# Shaping a minibinder against a plasmid mobilization protein

The target is a plasmid mobilization protein from Eubacteriales, possibly just one domain of it: MAKRNKAKVIRFTDEEWEHLNQEAMKAGVSKERFVRDAVAGIELTSKPPEELAALIKELNAIGNNINQIARIANSKHEITQQELTVVECLVKQIWEKVLEL

The starting binder has 94 residues: SEEEKIKELMEEMIEHVEIVLEKIEEIEENVDLTEEEKEELEAIFDAFDDLKEYIEDAIEKGKLSGFTYVDIAQTFKALLIDFLEFKYKNIYPN

Backbone model:
Amino acid sequence: MAKRNKAKVIRFTDEEWEHLNQEAMKAGVSKERFVRDAVAGIELTSKPPEELAALIKELNAIGNNINQIARIANSKHEITQQELTVVECLVKQIWEKVLEL
Amino acid sequence: SEEEKIKELMEEMIEHVEIVLEKIEEIEENVDLTEEEKEELEAIFDAFDDLKEYIEDAIEKGKLSGFTYVDIAQTFKALLIDFLEFKYKNIYPN
Repeated sequence: MAKRNKAKVIRFTDEEWEHLNQEAMKAGVSKERFVRDAVAGIELTSKPPEELAALIKELNAIGNNINQIARIANSKHEITQQELTVVECLVKQIWEKVLEL
Repeated sequence: SEEEKIKELMEEMIEHVEIVLEKIEEIEENVDLTEEEKEELEAIFDAFDDLKEYIEDAIEKGKLSGFTYVDIAQTFKALLIDFLEFKYKNIYPN
């Protein structure tokens, strides 16, 4: 029989705590048992390292495009509406990638 | 007007920064980090917070130019890369 000799204090928000209470109640088990069963049965879906590295590469490419626009605008001492629109679009692309995390 | 559009873009960027700051706080609260990792993450948090203050100051002072927005966008992207590299190195090690 495995010994339960590891302990960690875990703090929850009120919302997280209420969710745990309700899920344990629905399952008909203690909160402690619910947590142990969830951990035993869960594989956390985390971003794999390869996916994160690819995202960083994409963000660097998008950022290089912003930098090119900035250099051109600085050399001519103006930014056109078209250039501003492109930068806005590139920022939206960056943000859409971040939201996937 | 152009200034109104730029103000809207800067306000939208504040919202983006605030969401990233919230994500950083979630890591600080929920992940066991070494002392060195905590210091690195705090520096990233402070940089995003500084960007937020810069944007707010620019709006208050009426610095509503396309150049200001481009500077903000460049800074946001650079800080975001720093944050993602922190996650890649320290939270998703391989």

The site is largely helical. The binder's first helix lies along the target's Leu84, Glu88, Val91 and Trp95. Its third helix runs from the loop around target His77, past Asn67, to a hydrophobic patch that includes Leu52, Ile56, Leu59, Val98 and Leu101.

All structures and binding outcomes here are computed predictions, not laboratory measurements. Each candidate is compared with the working design, the best so far, which at first is the starting binder. Binder residues are spelled out, while three-letter names always belong to the target.

## The two contact helices

Is predicted binding tighter or looser after changing lysine 5 to glutamine, leucine 9 to lysine, histidine 16 to arginine and leucine 80 to isoleucine? The first two residues meet Glu88, the histidine Trp95, and leucine 80 Leu59 and Val98. Neither, really, so the working design stays. The salt bridge to Glu88 moves from position 5 to 9, and isoleucine trades Leu59 for Ile94. These look like even exchanges.

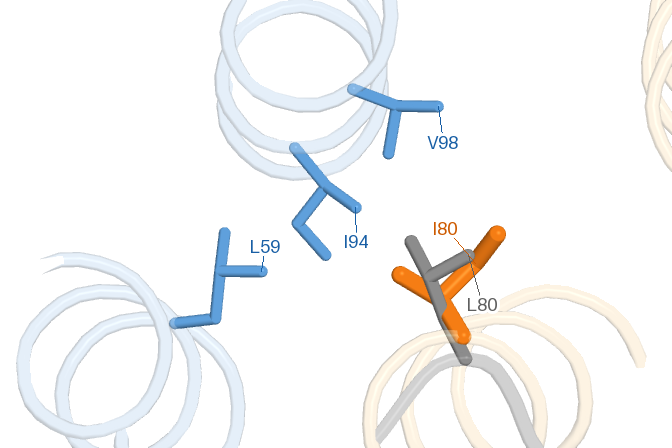
Leucine 80 to isoleucine near Leu59, Ile94 and Val98, with the old side chain gray, the new one orange and target residues blue. Only one of the repeated predictions is pictured each time, with dashes for its possible hydrogen bonds; only those that persist from model to model count as bonds in the text.

If we changed glycine 66 to tyrosine and phenylalanine 76 to lysine, would binding suffer? The glycine grazes Ile79 and Leu84, and the phenylalanine rests on Trp95. Yes, it is predicted to suffer. Tyrosine hydrogen-bonds to Asn74 and the Ala73 backbone, but the binder shifts, phenylalanine 67 loses part of its hold, and lysine hardly reaches Trp95. Added bulk or lost aromatic packing could be responsible.

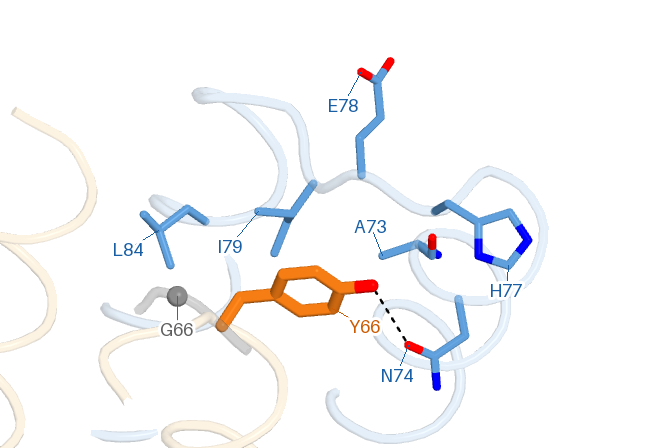
Glycine 66 to tyrosine beside Ala73, Asn74, Glu78 and Ile79.

Consider lysine 5 to tyrosine, alanine 73 to glutamate, isoleucine 81 to methionine and leucine 84 to alanine. The lysine pairs with Glu88, the alanine skims Val87 and Val91, and the other two cover the hydrophobic patch. Does this raise, lower or preserve predicted binding? It lowers it. The binder moves and the salt bridge goes. Alanine 84 reaches only Val98, methionine leaves Ile56, and glutamate presses a charge against the valines, all plausible costs.

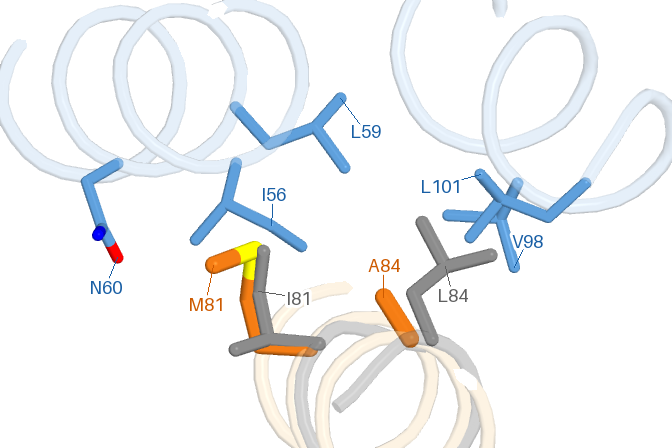
Leucine 84 to alanine and isoleucine 81 to methionine near Ile56, Leu59 and Val98, with the old binder laid onto the new pose.

Is binding lost with lysine 5 to methionine and leucine 9 to isoleucine, both at first-helix positions touching Glu88? No, the prediction is that it is preserved, and the working design stands. Methionine gives up the salt bridge and settles on Leu84, while isoleucine stays against Glu88. The charge pair seems dispensable.

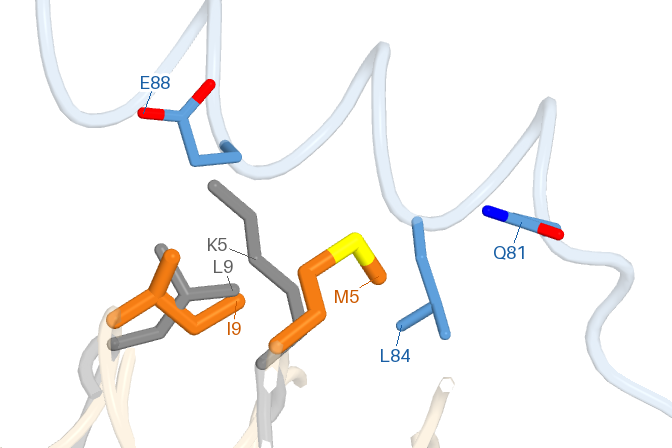
Lysine 5 to methionine and leucine 9 to isoleucine near Gln81, Leu84 and Glu88.

## The third helix and the hydrophobic patch

Should phenylalanine 76 to tyrosine with glutamate 85 to glutamine count as a gain in binding? These residues lie on Trp95 and Ile56, respectively. No, the computed effect is neutral, and neither is kept. Tyrosine contacts Ile94 instead, and glutamine only brushes Ile56. Both replacements roughly conserve shape, which may explain the tolerance.

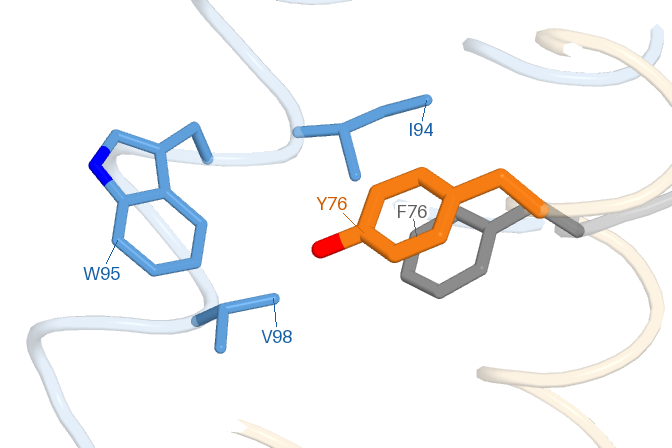
Phenylalanine 76 to tyrosine beside Ile94, Trp95 and Val98.

Could tyrosine 69 to lysine and isoleucine 81 to aspartate weaken the interaction? The tyrosine covers Leu84 and Val87, and the isoleucine covers Ile56, Leu59 and Asn60. Yes, the predicted weakening is large. The binder is displaced, with lysine barely reaching Ile79 and aspartate pairing with Lys97. That salt bridge is probably poor compensation for losing hydrophobic packing at both ends of the helix.

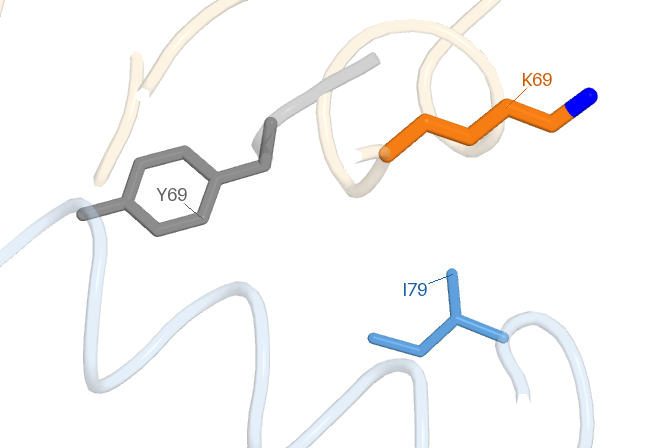
Tyrosine 69 to lysine near Ile79, with the old binder laid onto the new pose.

Tighter or looser after leucine 80 to valine and leucine 84 to phenylalanine? The first touches Leu59 and Val98, the second Leu52, Leu55, Ile56 and Leu101. Tighter, by prediction, and this becomes the working design. Phenylalanine keeps the leucine's partners and adds Leu59 and Val98, while valine adds Ile94. The ring probably fills the patch better, with its smaller neighbour perhaps making room.

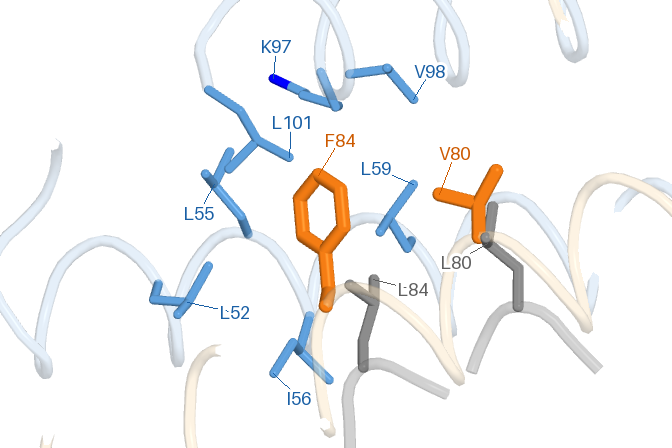
Leucine 84 to phenylalanine and leucine 80 to valine among Leu52, Leu55, Ile56, Leu59, Val98 and Leu101.

## The first helix and the rim of the patch

If we changed isoleucine 6 to valine, methionine 13 to tryptophan, glutamate 26 to leucine and lysine 87 to valine, would binding suffer? Isoleucine meets Leu84 and methionine Val91, while glutamate has no lasting contact and lysine skims Leu52 and Leu101. Yes, predicted binding falls sharply. Valine 87 now packs against both leucines, valine 6 nearly lets go of Leu84, and tryptophan stays on Val91. The contacts do not explain so large a drop.

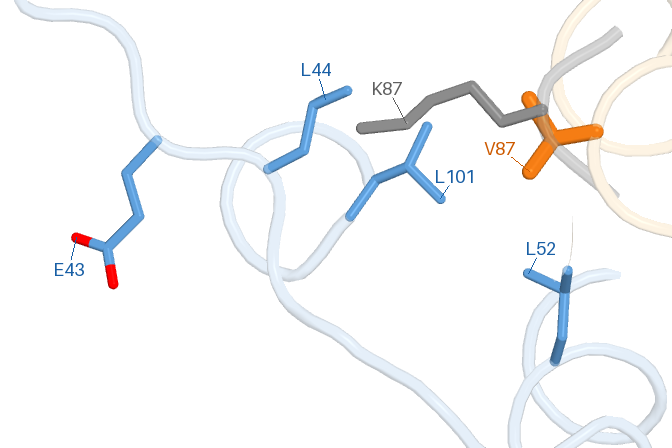
Lysine 87 to valine near Leu52 and Leu101.

Consider leucine 9 to alanine and lysine 23 to phenylalanine, where the leucine rests on Glu88 and the lysine grazes Val98 and Leu101. Does this raise, lower or preserve predicted binding? It preserves it, and the working design is unchanged. Alanine hardly reaches Glu88, the salt bridge from lysine 5 lapses, and the ring only brushes Val98. Neither position appears to bear much load.

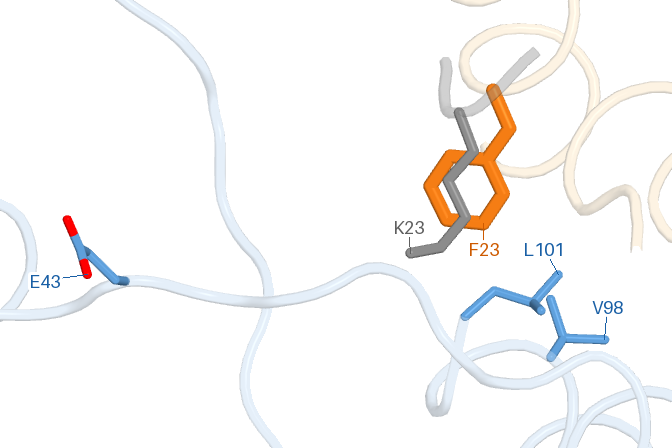
Lysine 23 to phenylalanine near Val98 and Leu101.

## The ends of the third helix

Is binding lost with phenylalanine 67 to leucine and lysine 87 to leucine? The ring contacts Ala73, Asn74 and the loop from His77 to Ile79, while the lysine skims Leu52 and Leu101. No, binding is predicted to improve, and both replacements enter the working design. Leucine 67 retains Ala73, His77 and Glu78, leucine 87 settles on Leu101, and lysine 77 gains a hydrogen bond to Asn67. A compact fit at the loop or a nonpolar partner for Leu101 could each help.

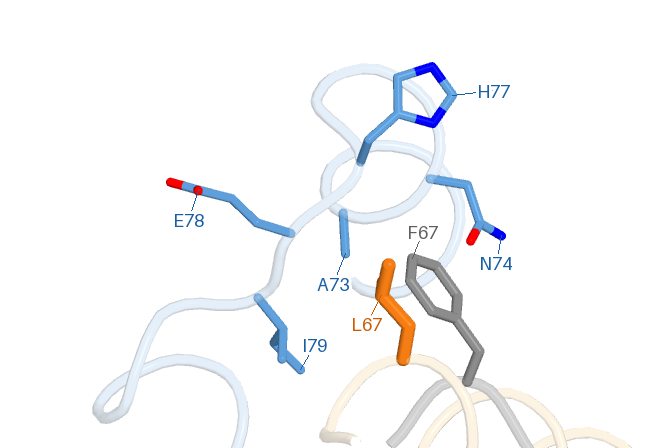
Phenylalanine 67 to leucine beside Ala73, Asn74, His77, Glu78 and Ile79.

Should we expect a gain from lysine 5 to arginine, isoleucine 19 to alanine, tyrosine 88 to phenylalanine and tyrosine 92 to alanine? In order, these touch Glu88, Trp95, the surface from Pro49 to Ile56, and the stretch from Lys47 to Leu52. No, predicted binding is level, so none is adopted here. Arginine adds hydrogen bonds to Gln81 and Thr85, positions 19 and 88 keep their partners, and alanine 92 retains only Pro49. Gains and losses may cancel.

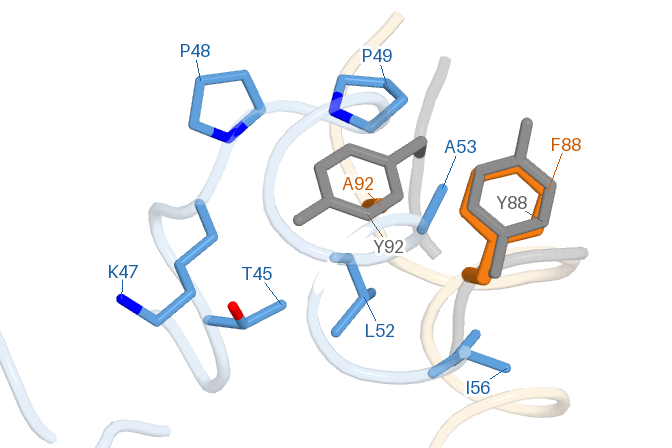
Tyrosine 92 to alanine and tyrosine 88 to phenylalanine near Lys47, Pro49, Leu52 and Ile56.

## Around Asn67 and along the third helix

Could glutamine 74 to leucine and leucine 87 to phenylalanine weaken the interaction? The glutamine hydrogen-bonds to Asn67 and touches Ala70, and the leucine lies on Leu101. Yes, the model predicts that they do. Leucine 74 sits against Ile66 and Asn67 but cannot make that bond, and lysine 77 loses its own. The ring finds no partner beyond Leu101. Leaving Asn67 without its polar partners is a plausible cost.

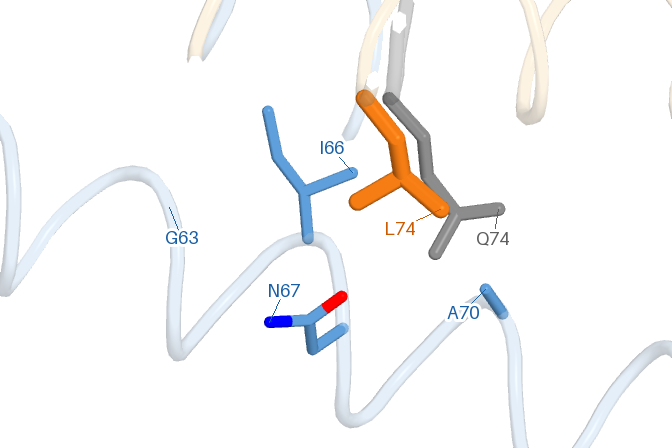
Glutamine 74 to leucine beside Ile66, Asn67 and Ala70.

Tighter or looser after leucine 67 to methionine, valine 70 to tyrosine, glutamine 74 to histidine and lysine 77 to arginine? The leucine meets the His77 loop, the valine touches Ala70 and Ile79, and the last two bond to Asn67, with lysine also against Gly63 and Ile94. Much looser, in the prediction. Methionine slides toward Ile79, tyrosine reaches Ile66, histidine keeps the Asn67 bond, and arginine bonds to Asn60 and nearby backbone. Crowding is possible, but the contacts show no clear cause.

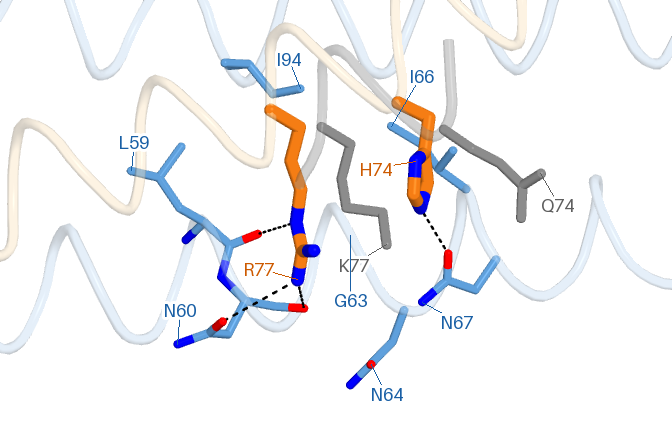
Lysine 77 to arginine and glutamine 74 to histidine near Asn60, Gly63, Ile66 and Asn67.

If we changed histidine 16 to alanine and leucine 67 to tyrosine, would binding suffer? The histidine lies on Trp95, the leucine on Ala73, His77 and Glu78. Yes, expected binding drops steeply. Tyrosine bonds to the loop backbone but leaves Ala73. Alanine still touches Trp95, though phenylalanine 76 no longer does. Thinner cover on Trp95 or an awkward fit at the loop may outweigh the new bonds.

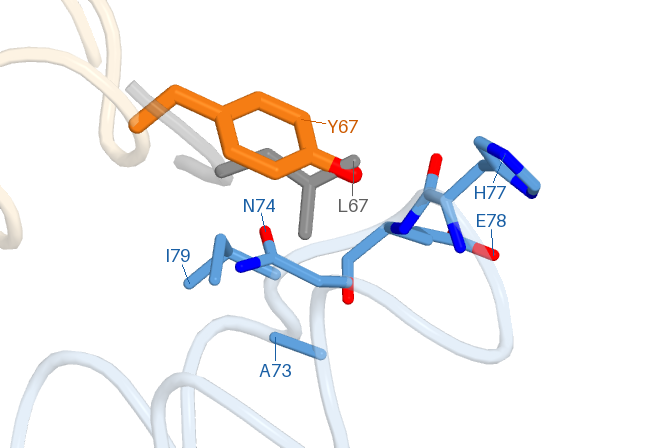
Leucine 67 to tyrosine beside Ala73, His77 and Glu78.

Consider histidine 16 to isoleucine, valine 80 to tyrosine, glutamate 85 to tryptophan and tyrosine 88 to phenylalanine. The histidine touches Trp95, the valine Leu59, Ile94 and Val98, and the last two share Ile56. Does this raise, lower or preserve predicted binding? It lowers it drastically. No reliable bound arrangement emerges, so new contacts cannot be read. The large rings at 80 and 85 may not fit, since phenylalanine 88 has already appeared in a neutral candidate.

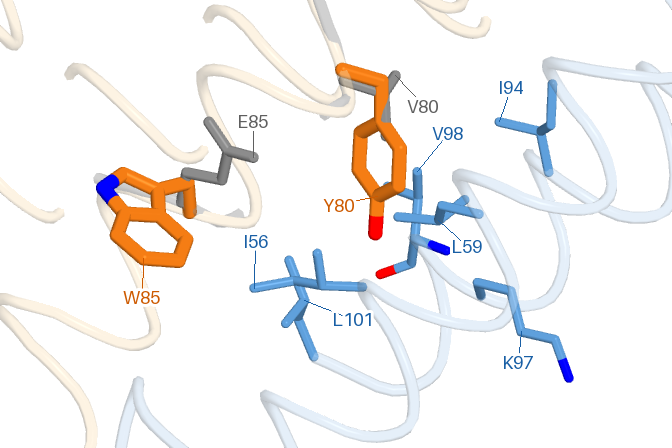
Valine 80 to tyrosine and glutamate 85 to tryptophan near Ile56, Leu59, Ile94 and Val98, with the variant laid onto the earlier design's pose.

Is binding lost with lysine 5 to arginine, histidine 16 to methionine, lysine 77 to serine and tyrosine 88 to leucine? In order, these contact Glu88, Trp95, the area around Gly63 and Asn67, and the surface from Pro49 to Ile56. No, the prediction is a gain, and all four join the working design. Arginine keeps the salt bridge and adds Gln81, Thr85 and Leu84, while methionine spans Val91 and Trp95. Serine gives up the Asn67 bond and hardly touches the target, and leucine keeps the tyrosine's partners. Broader first-helix contact and less third-helix bulk may both contribute.

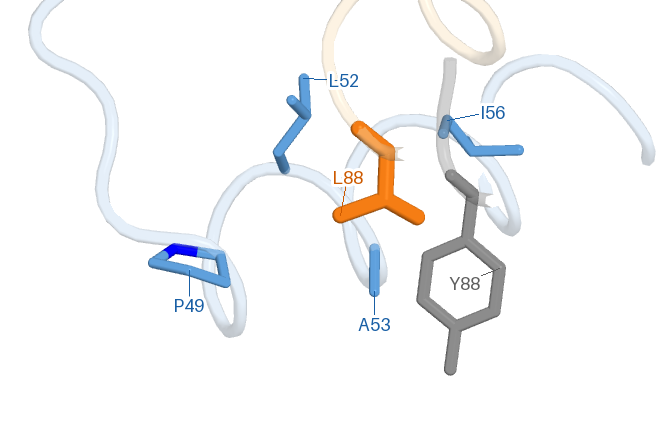
Tyrosine 88 to leucine against Pro49, Leu52, Ala53 and Ile56.

Should we expect a gain from glutamate 2 to aspartate, isoleucine 19 to valine, valine 31 to asparagine and glutamine 74 to aspartate? Glutamate grazes Gln81, isoleucine meets Trp95, the loop valine has no steady partner, and glutamine bonds to Asn67. No, computed binding is about the same, and the working design stays. The replacements largely repeat the old contacts, including the Asn67 bond, which probably explains the result.

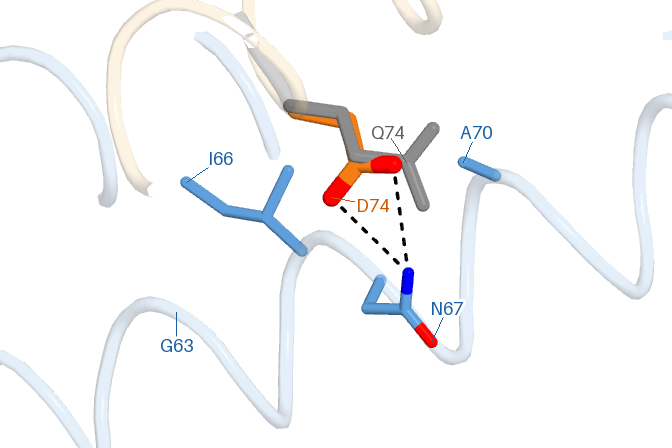
Glutamine 74 to aspartate beside Ile66, Asn67 and Ala70.

## What the target wants

The best design overall, predicted to bind far better than the start and with a confidently modelled interface, is: SEEERIKELMEEMIEMVEIVLEKIEEIEENVDLTEEEKEELEAIFDAFDDLKEYIEDAIEKGKLSGLTYVDIAQTFSALVIDFFEFLLKNIYPN

It carries arginine 5, methionine 16, leucine 67, serine 77, valine 80, phenylalanine 84, leucine 87 and leucine 88. These arrived in groups, so none can take sole credit.

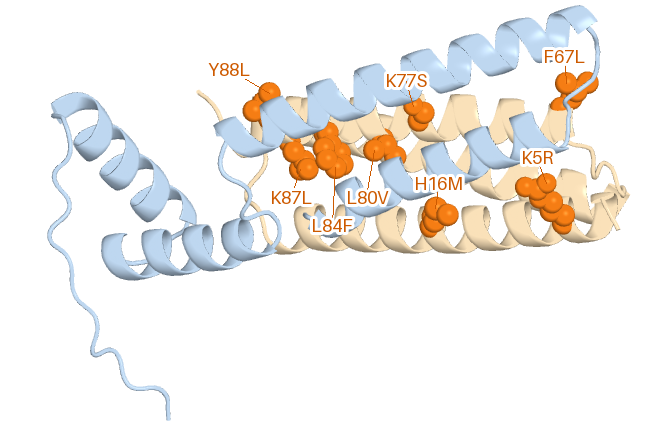
The final complex, with the target pale blue, the binder pale orange and side chains that differ from the start as orange spheres.

The predictions favor a well-fitted hydrophobic third helix. Phenylalanine 84 spans the patch from Leu52 to Leu101, supported by a small branched residue at 80, isoleucine 81 and leucines at 87 and 88. Toward the other end, they favor tyrosine 69 on Leu84 and Val87, leucine 67 at the His77 loop, a small residue at 77, and a hydrogen-bonding partner for Asn67 at 74, such as glutamine or aspartate.

On the first helix, they favor methionines at 13 and 16 over Val91 and Trp95. Arginine 5 suits the polar edge at Gln81, Thr85 and Glu88, although positions 5, 9 and 19 tolerate variety.

With the caution that every replacement had company, the predictions argue against new charges at 69, 73, 76 or 81, alanine at 16 or 84, leucine at 74, and added aromatic bulk at 13, 66, 70, 80, 85 or 87. Tyrosine at 67 also fares poorly. Several weaker candidates gain hydrogen bonds, so fit appears to matter more than extra polar contacts.